# Substitutions in a minibinder against a Dyadobacter lipocalin-like protein

The starting design is a helical minibinder of 84 residues that lies against the strands of its target, a lipocalin-like domain-containing protein from Dyadobacter. All structures and binding effects here are computed predictions, not experimental measurements.

Target sequence: MRKLFVLCLIVLFTSCKDKDNSSTPEPDYAPEFAGTYSTTTVAGIETTVQDWVVTNTDKNILAIDYTKSIKITTSGTTLTAVQIRKLKDVKVTSADSFTINEVVDVEQTTQGALTQKLEGTAAKITNASGTPQINVTIKFTNSGGGAPTEEYLEFKKK

Starting binder: SLEEIEKEMVRMMIEFFLQYAMLELDVTEEDVEEFMKELDEVAAEEYGMSEEDRKEFMKKMRKEFDKMLKEFRAIQARKRRRSQ

The two are predicted to dock like this:
Amino acid sequence: MRKLFVLCLIVLFTSCKDKDNSSTPEPDYAPEFAGTYSTTTVAGIETTVQDWVVTNTDKNILAIDYTKSIKITTSGTTLTAVQIRKLKDVKVTSADSFTINEVVDVEQTTQGALTQKLEGTAAKITNASGTPQINVTIKFTNSGGGAPTEEYLEFKKK
Amino acid sequence: SLEEIEKEMVRMMIEFFLQYAMLELDVTEEDVEEFMKELDEVAAEEYGMSEEDRKEFMKKMRKEFDKMLKEFRAIQARKRRRSQ
């Protein structure tokens, strides 16, 4: 005869979890952010295209593949450099917000190693055209020193 | 040809600004003078330009570089204001 192992396990798991957890389980909002987003800034000779590929990887956790393409054009000559930042621990804080607080190694096409801390807050909205959009402010701090820089970006869903 | 040398110098200028943009660095006056010296050395050593020809050529290159530098610094200043 098998003992009442299955019944005891069910009761023990249910009882322990219910008694040990006094708060209502938080919903998983991470799927709300998944998708591909882009923003483009033109300033004089410099065009910057920033692309995000956002995936939900765990409950209220996002991964973001962040590609920044910097293009300089003058006198009919154009060169492009690419930076890639892979964010892996982006914390969703609500149905329409998340925070960034990670140190990343920046992959670059033309330069040596760069390590940065990214700190930011993001809000998801529906823009005037009815398109989902993530508005984010990100502070970038180079590990080698120097003053932090900050960007406000409006990432429109593709 | 002189056109090909000019195109290469412009390419080197664009690479200079891309490097500073990617590293999020400011361009100092010392950086400018060092870079212009490097361009003059390339004109002399890799392209065999005489000192006389380089004087006028490098004046032209400096004017192009200064135009790009002004635009680059304006971009950096806008980023600084927004990061307040």

Helix 1 of the binder lays Ile14, Leu18, Ala21 and Met22 across a hydrophobic patch formed by the target's Ile70, Ile72, Leu79 and Ala81. In the following loop, binder Glu24 hydrogen-bonds to target Gln116 and Thr149. Helix 3 runs past the target's Thr74, Ile45, Ala43 and Glu46, ending beside its Glu150. Each trial alters the best design so far, called the parent sequence, and is compared with it.

## Trial 1: Leu18Thr/Glu24His

Leu18Thr/Glu24His is predicted to bind much more weakly and is dropped. Binder Leu18 sits amid the hydrophobic patch, which a smaller, polar threonine would probably cover poorly, while histidine may disturb the loop's hydrogen bonds. The variant cannot be placed reliably on the target, and neither substitution can be blamed alone.

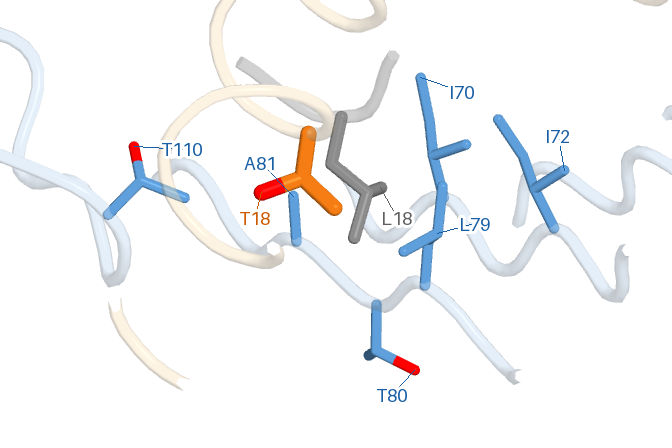
Leu18Thr, with the old side chain gray, the new one orange, and target residues including Ile70, Ile72, Leu79 and Ala81 blue. Here and below, any dashes link polar atoms that lie close in one sampled model; the discussion ignores those that don't recur across predictions.

## Trial 2: Arg82Lys

Arg82Lys leaves predicted binding about the same, so the parent sequence stays. The arginine only grazes target Glu150, and the lysine, also positive, only grazes target Tyr152.

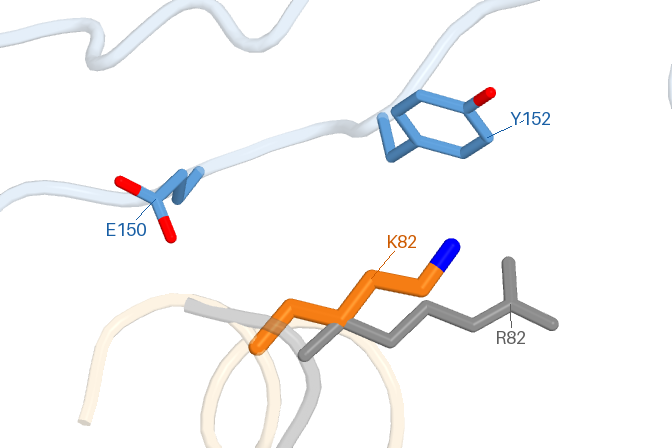
Arg82Lys beside target Glu150 and Tyr152.

## Trial 3: Glu15Leu/Ile75Phe

With Glu15Leu/Ile75Phe, the design is predicted to bind far more weakly, and the pair is discarded. In the parent sequence, Glu15 rests on target Leu79, and Ile75 on target Ala43 and Glu46. An aromatic ring may be too bulky for the latter site, but with two substitutions and no dependable structure, the cause stays open.

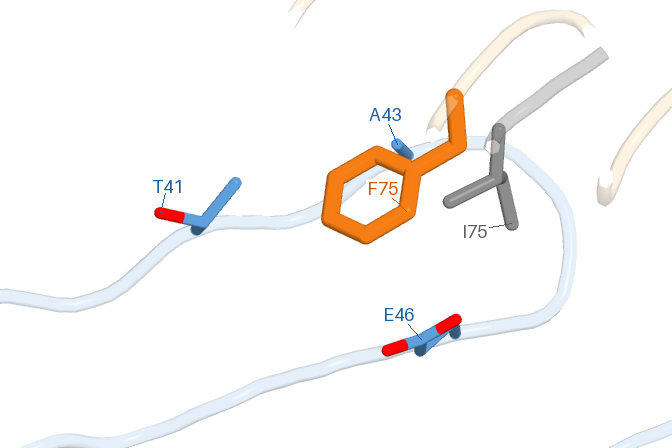
Ile75Phe with target Thr41, Ala43 and Glu46.

## Trial 4: Ile14Trp/Phe72Tyr

The Ile14Trp/Phe72Tyr variant is predicted to bind more weakly and is not kept. Binder Ile14 fits against the target's Ile72, Thr74, Thr77 and Leu79, whereas binder Phe72 merely brushes target Glu46. Tryptophan could overfill the isoleucine's site, although the new arrangement is uncertain and the tyrosine may contribute.

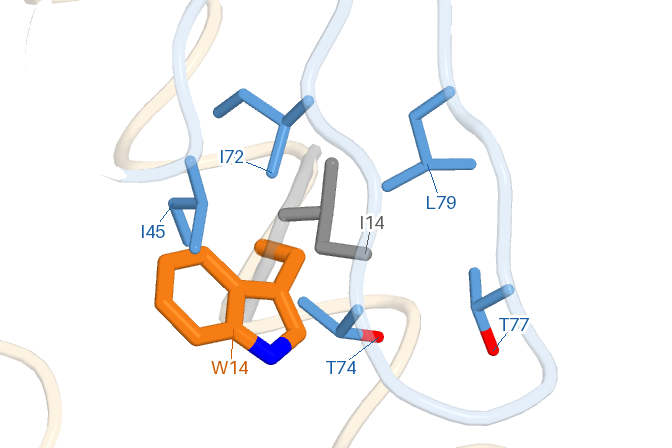
Ile14Trp among target Ile45, Ile72, Thr74, Thr77 and Leu79.

## Trial 5: Met68Glu

Met68Glu is also predicted to bind more weakly, so methionine stays. Its flexible, nonpolar side chain lies against target Ile45 and Thr74. No trustworthy pose emerges for the variant, but a likely cost is stripping water from a charged group that has no partner there.

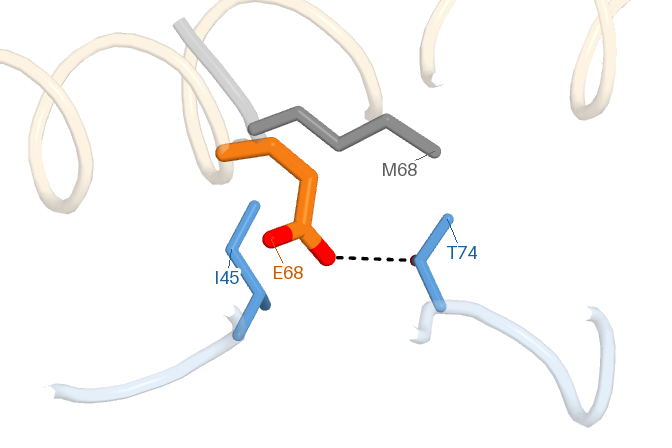
Met68Glu next to target Ile45 and Thr74.

## Trial 6: Phe17Leu

Phe17Leu is predicted to bind more tightly and enters the parent sequence. Both side chains make only glancing contact with target Ile72, so the local contacts do not explain the gain. Elsewhere, binder Glu71 now leans on target Ile45, suggesting that the smaller leucine may let the helices settle differently.

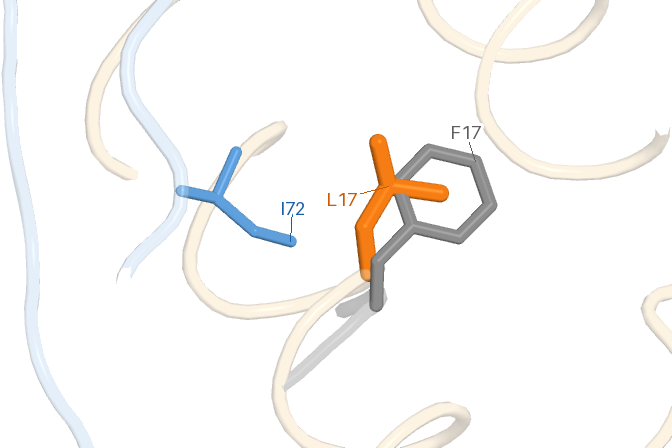
Phe17Leu near target Ile72.

## Trial 7: Glu71Asn/Ser83Tyr

Glu71Asn/Ser83Tyr gives a design predicted to bind more weakly, and neither substitution is retained. The shorter Asn71 scarcely reaches target Ile45. Binder Tyr83 still touches target Glu150 but lacks the serine's hydrogen bond to that residue's backbone. Either loss could account for the result.

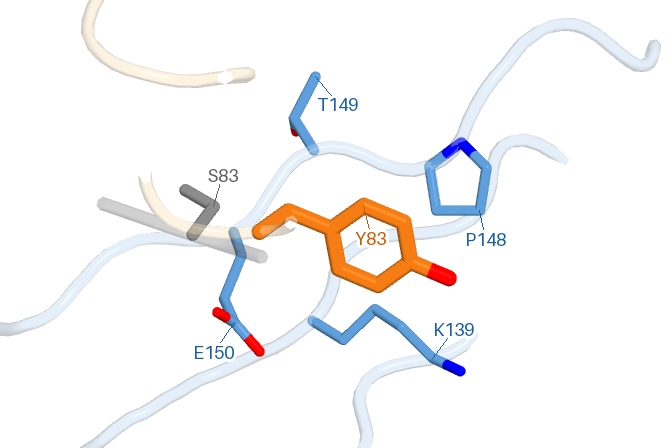
Ser83Tyr, with the old binder overlaid on the new pose, near target Lys139, Pro148, Thr149 and Glu150.

## Trial 8: Ile14Leu

With Ile14Leu alone, the binder is predicted to bind much more weakly, so isoleucine remains. The parent's fit against target Ile72, Thr74, Thr77 and Leu79 gives way to an uncertain placement. Leucine has the same size and similar hydrophobicity but branches one carbon farther from the backbone, so this site appears to select for shape.

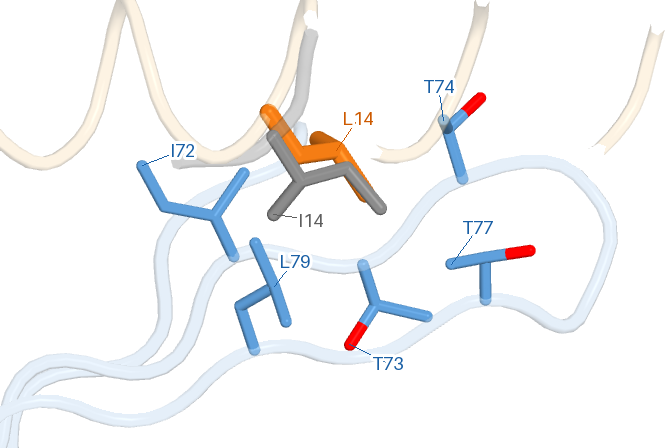
Ile14Leu with target Ile72, Thr74, Thr77 and Leu79.

## Trial 9: Glu24Gln/Ser83Asn

Glu24Gln/Ser83Asn is predicted to bind more tightly, and both substitutions are carried forward. In the parent sequence, Glu24 forms a salt bridge with target Lys68 but also lies near the negative charge of target Glu151. Neutral glutamine gives up the bridge, keeps a hydrogen bond to target Thr149, adds one to Glu151 and touches target Phe140.

Binder Asn83 preserves the hydrogen bond to the backbone of target Glu150 and adds another to that of target Tyr152. Both relief of repulsion and extra backbone bonding are plausible causes, and this trial does not separate them.

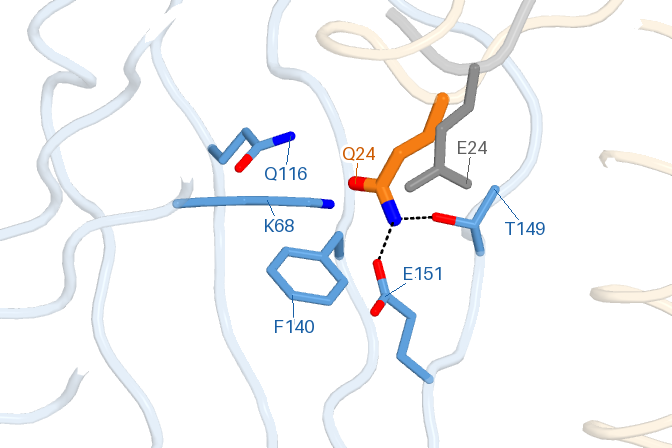
Glu24Gln among target Lys68, Gln116, Phe140, Thr149 and Glu151.

## Trial 10: Arg78Glu

Predicted binding is essentially unchanged by Arg78Glu, which is not adopted. The arginine skims target Ala43, and the glutamate finds no lasting contact. Although contacts shift around binder Met22 and Leu23, the charge at this peripheral position seems to matter little.

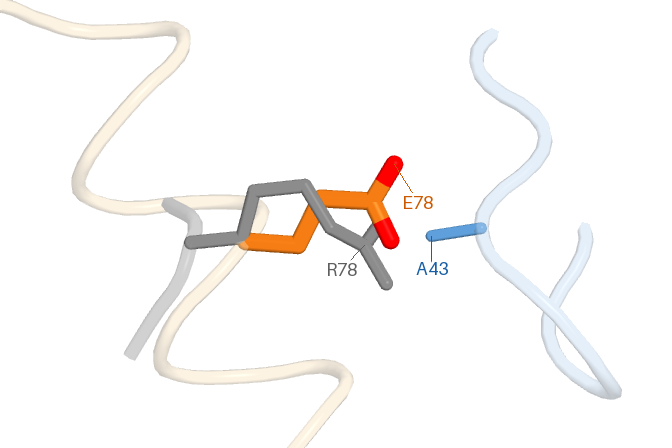
Arg78Glu near target Ala43.

## Trial 11: Gln24Ser

Gln24Ser is predicted to bind about as tightly as the parent sequence, which is retained. Serine still touches target Thr149 but loses the contact with target Phe140 and the hydrogen bonds to target Thr149 and Glu151. Those bonds therefore look dispensable, and the gain in trial 9 may owe more to charge removal or to binder Asn83.

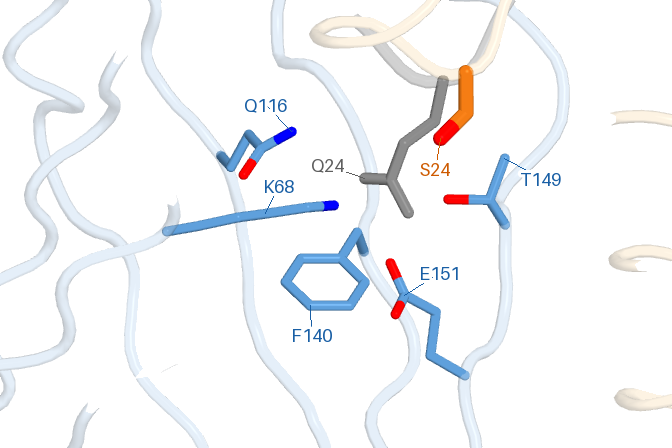
Gln24Ser with target Lys68, Gln116, Phe140, Thr149 and Glu151.

## Trial 12: Ile75Ser

The Ile75Ser design is predicted to bind more tightly and becomes the parent sequence. Where isoleucine rests against target Ala43 and Glu46, serine hydrogen-bonds to the backbone of target Ala43 and Ile45. Binder Lys79 now meets target Ala43 and Glu46, and binder Glu71 hydrogen-bonds to target Thr74, though binder Gln24 leaves target Phe140.

A small hydroxyl-bearing side chain probably suits the exposed backbone around this target loop and lets helix 3 draw closer. That reading also fits the loss with the phenylalanine-containing pair in trial 3.

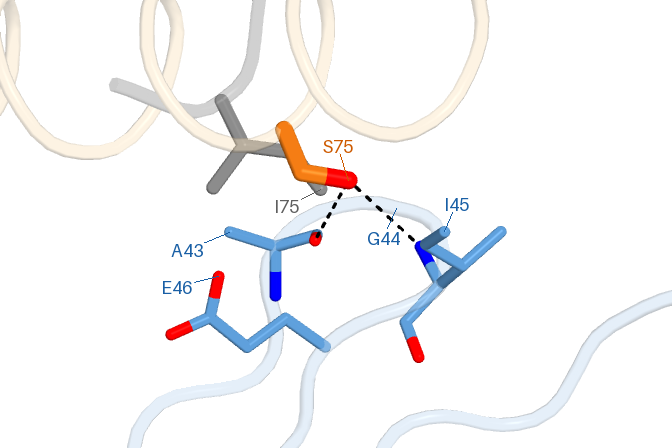
Ile75Ser beside target Ala43, Gly44, Ile45 and Glu46.

## Trial 13: Arg78Glu

On the new parent sequence, Arg78Glu again makes little difference to predicted binding and is left out. Arginine only brushes target Ala43 and Gly44, whereas glutamate now settles against Ala43, and binder Arg82 hydrogen-bonds to the backbone of target Val42. Added contacts need not bring a net gain.

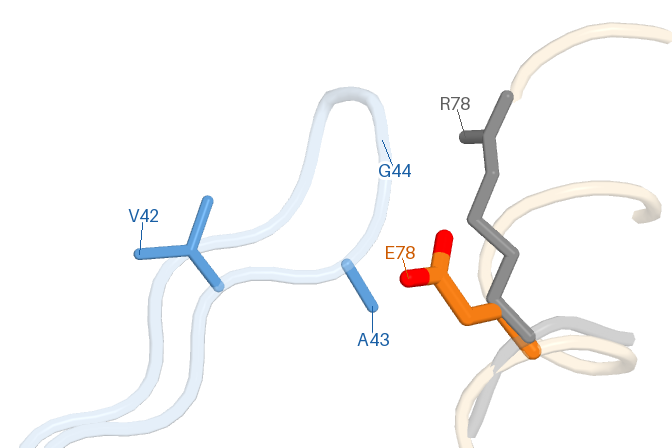
Arg78Glu with target Val42, Ala43 and Gly44.

## Trial 14: Val10Ile

Val10Ile is predicted to bind about equally well, so valine stays. Both of these branched, nonpolar residues lightly touch target Ser75 and Thr77. Binder Arg11 loses its contact with target Leu79 at no evident cost.

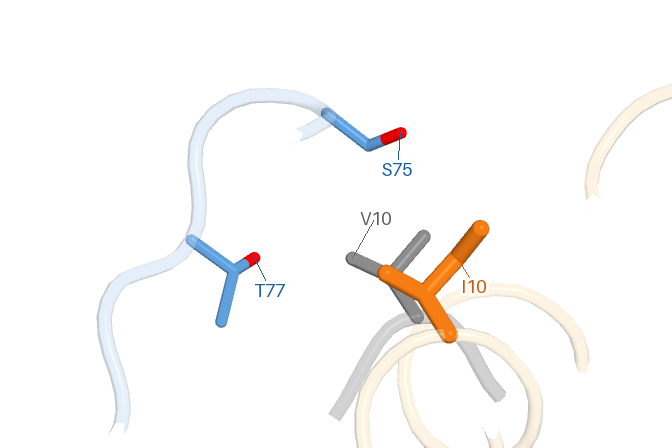
Val10Ile near target Ser75 and Thr77.

## Trial 15: Val10His

With Val10His, the design is predicted to bind more weakly and is set aside. Histidine grazes target Ser75 but no longer target Thr77, and binder Glu15 comes away from target Leu79. A polar ring may disturb the seating of helix 1 in a way that valine and isoleucine do not.

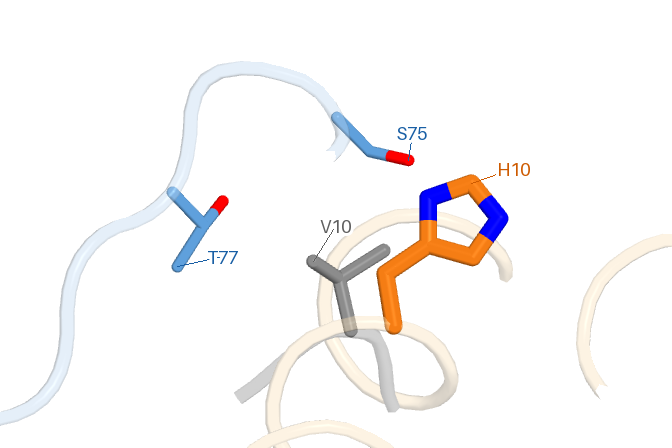
Val10His near target Ser75 and Thr77.

## Trial 16: Leu18Ala/Ala21Lys

Leu18Ala/Ala21Lys is predicted to bind far more weakly, leaving the parent sequence in place. Binder Leu18 spans target Ile70, Ile72, Leu79, Thr80 and Ala81, while binder Ala21 sits against Ile70. The variant has no reliable pose, but alanine could leave a cavity, and lysine would bring bulk and charge to a nonpolar surface. Their effects cannot be separated.

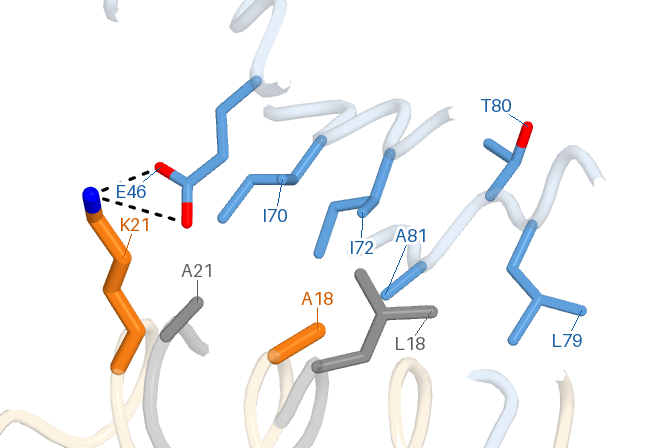
Leu18Ala/Ala21Lys with target Glu46, Ile70, Ile72, Leu79, Thr80 and Ala81.

## The final design: Phe17Leu/Glu24Gln/Ile75Ser/Ser83Asn

The best design is the one from trial 12. It is predicted to bind much more tightly than the starting design, and its interface is modelled with confidence.

Final binder: SLEEIEKEMVRMMIEFLLQYAMLQLDVTEEDVEEFMKELDEVAAEEYGMSEEDRKEFMKKMRKEFDKMLKEFRASQARKRRRNQ

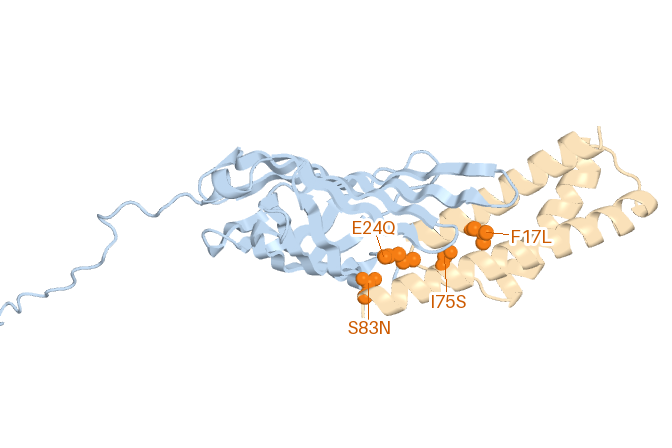
The final complex, with the target pale blue, the binder pale orange, and side chains that differ from the start as orange spheres.

## What this target wants from a binder

The predictions favor a closely fitted nonpolar face on helix 1, with binder Ile14, Leu18, Ala21 and Met22 covering target Ile70, Ile72, Leu79 and Ala81. The clearest preference is for isoleucine at binder position 14, where even leucine fares badly. Support for Leu18 and Ala21 comes only from paired substitutions. Nearby on the binder, leucine is favored over phenylalanine at 17, valine or isoleucine over histidine at 10, and methionine over glutamate at 68.

Around this core, the predictions favor neutral polar binder residues: serine at 75 to bond with the backbone of target Ala43 and Ile45, and glutamine or serine at 24 together with asparagine at 83, both near target Glu151. Binder positions 78 and 82 tolerate the substitutions tried. The changes to avoid appear to be reshaping or shrinking the core side chains, putting charge against nonpolar target surface and, less certainly, placing aromatic rings at binder positions 75 and 83.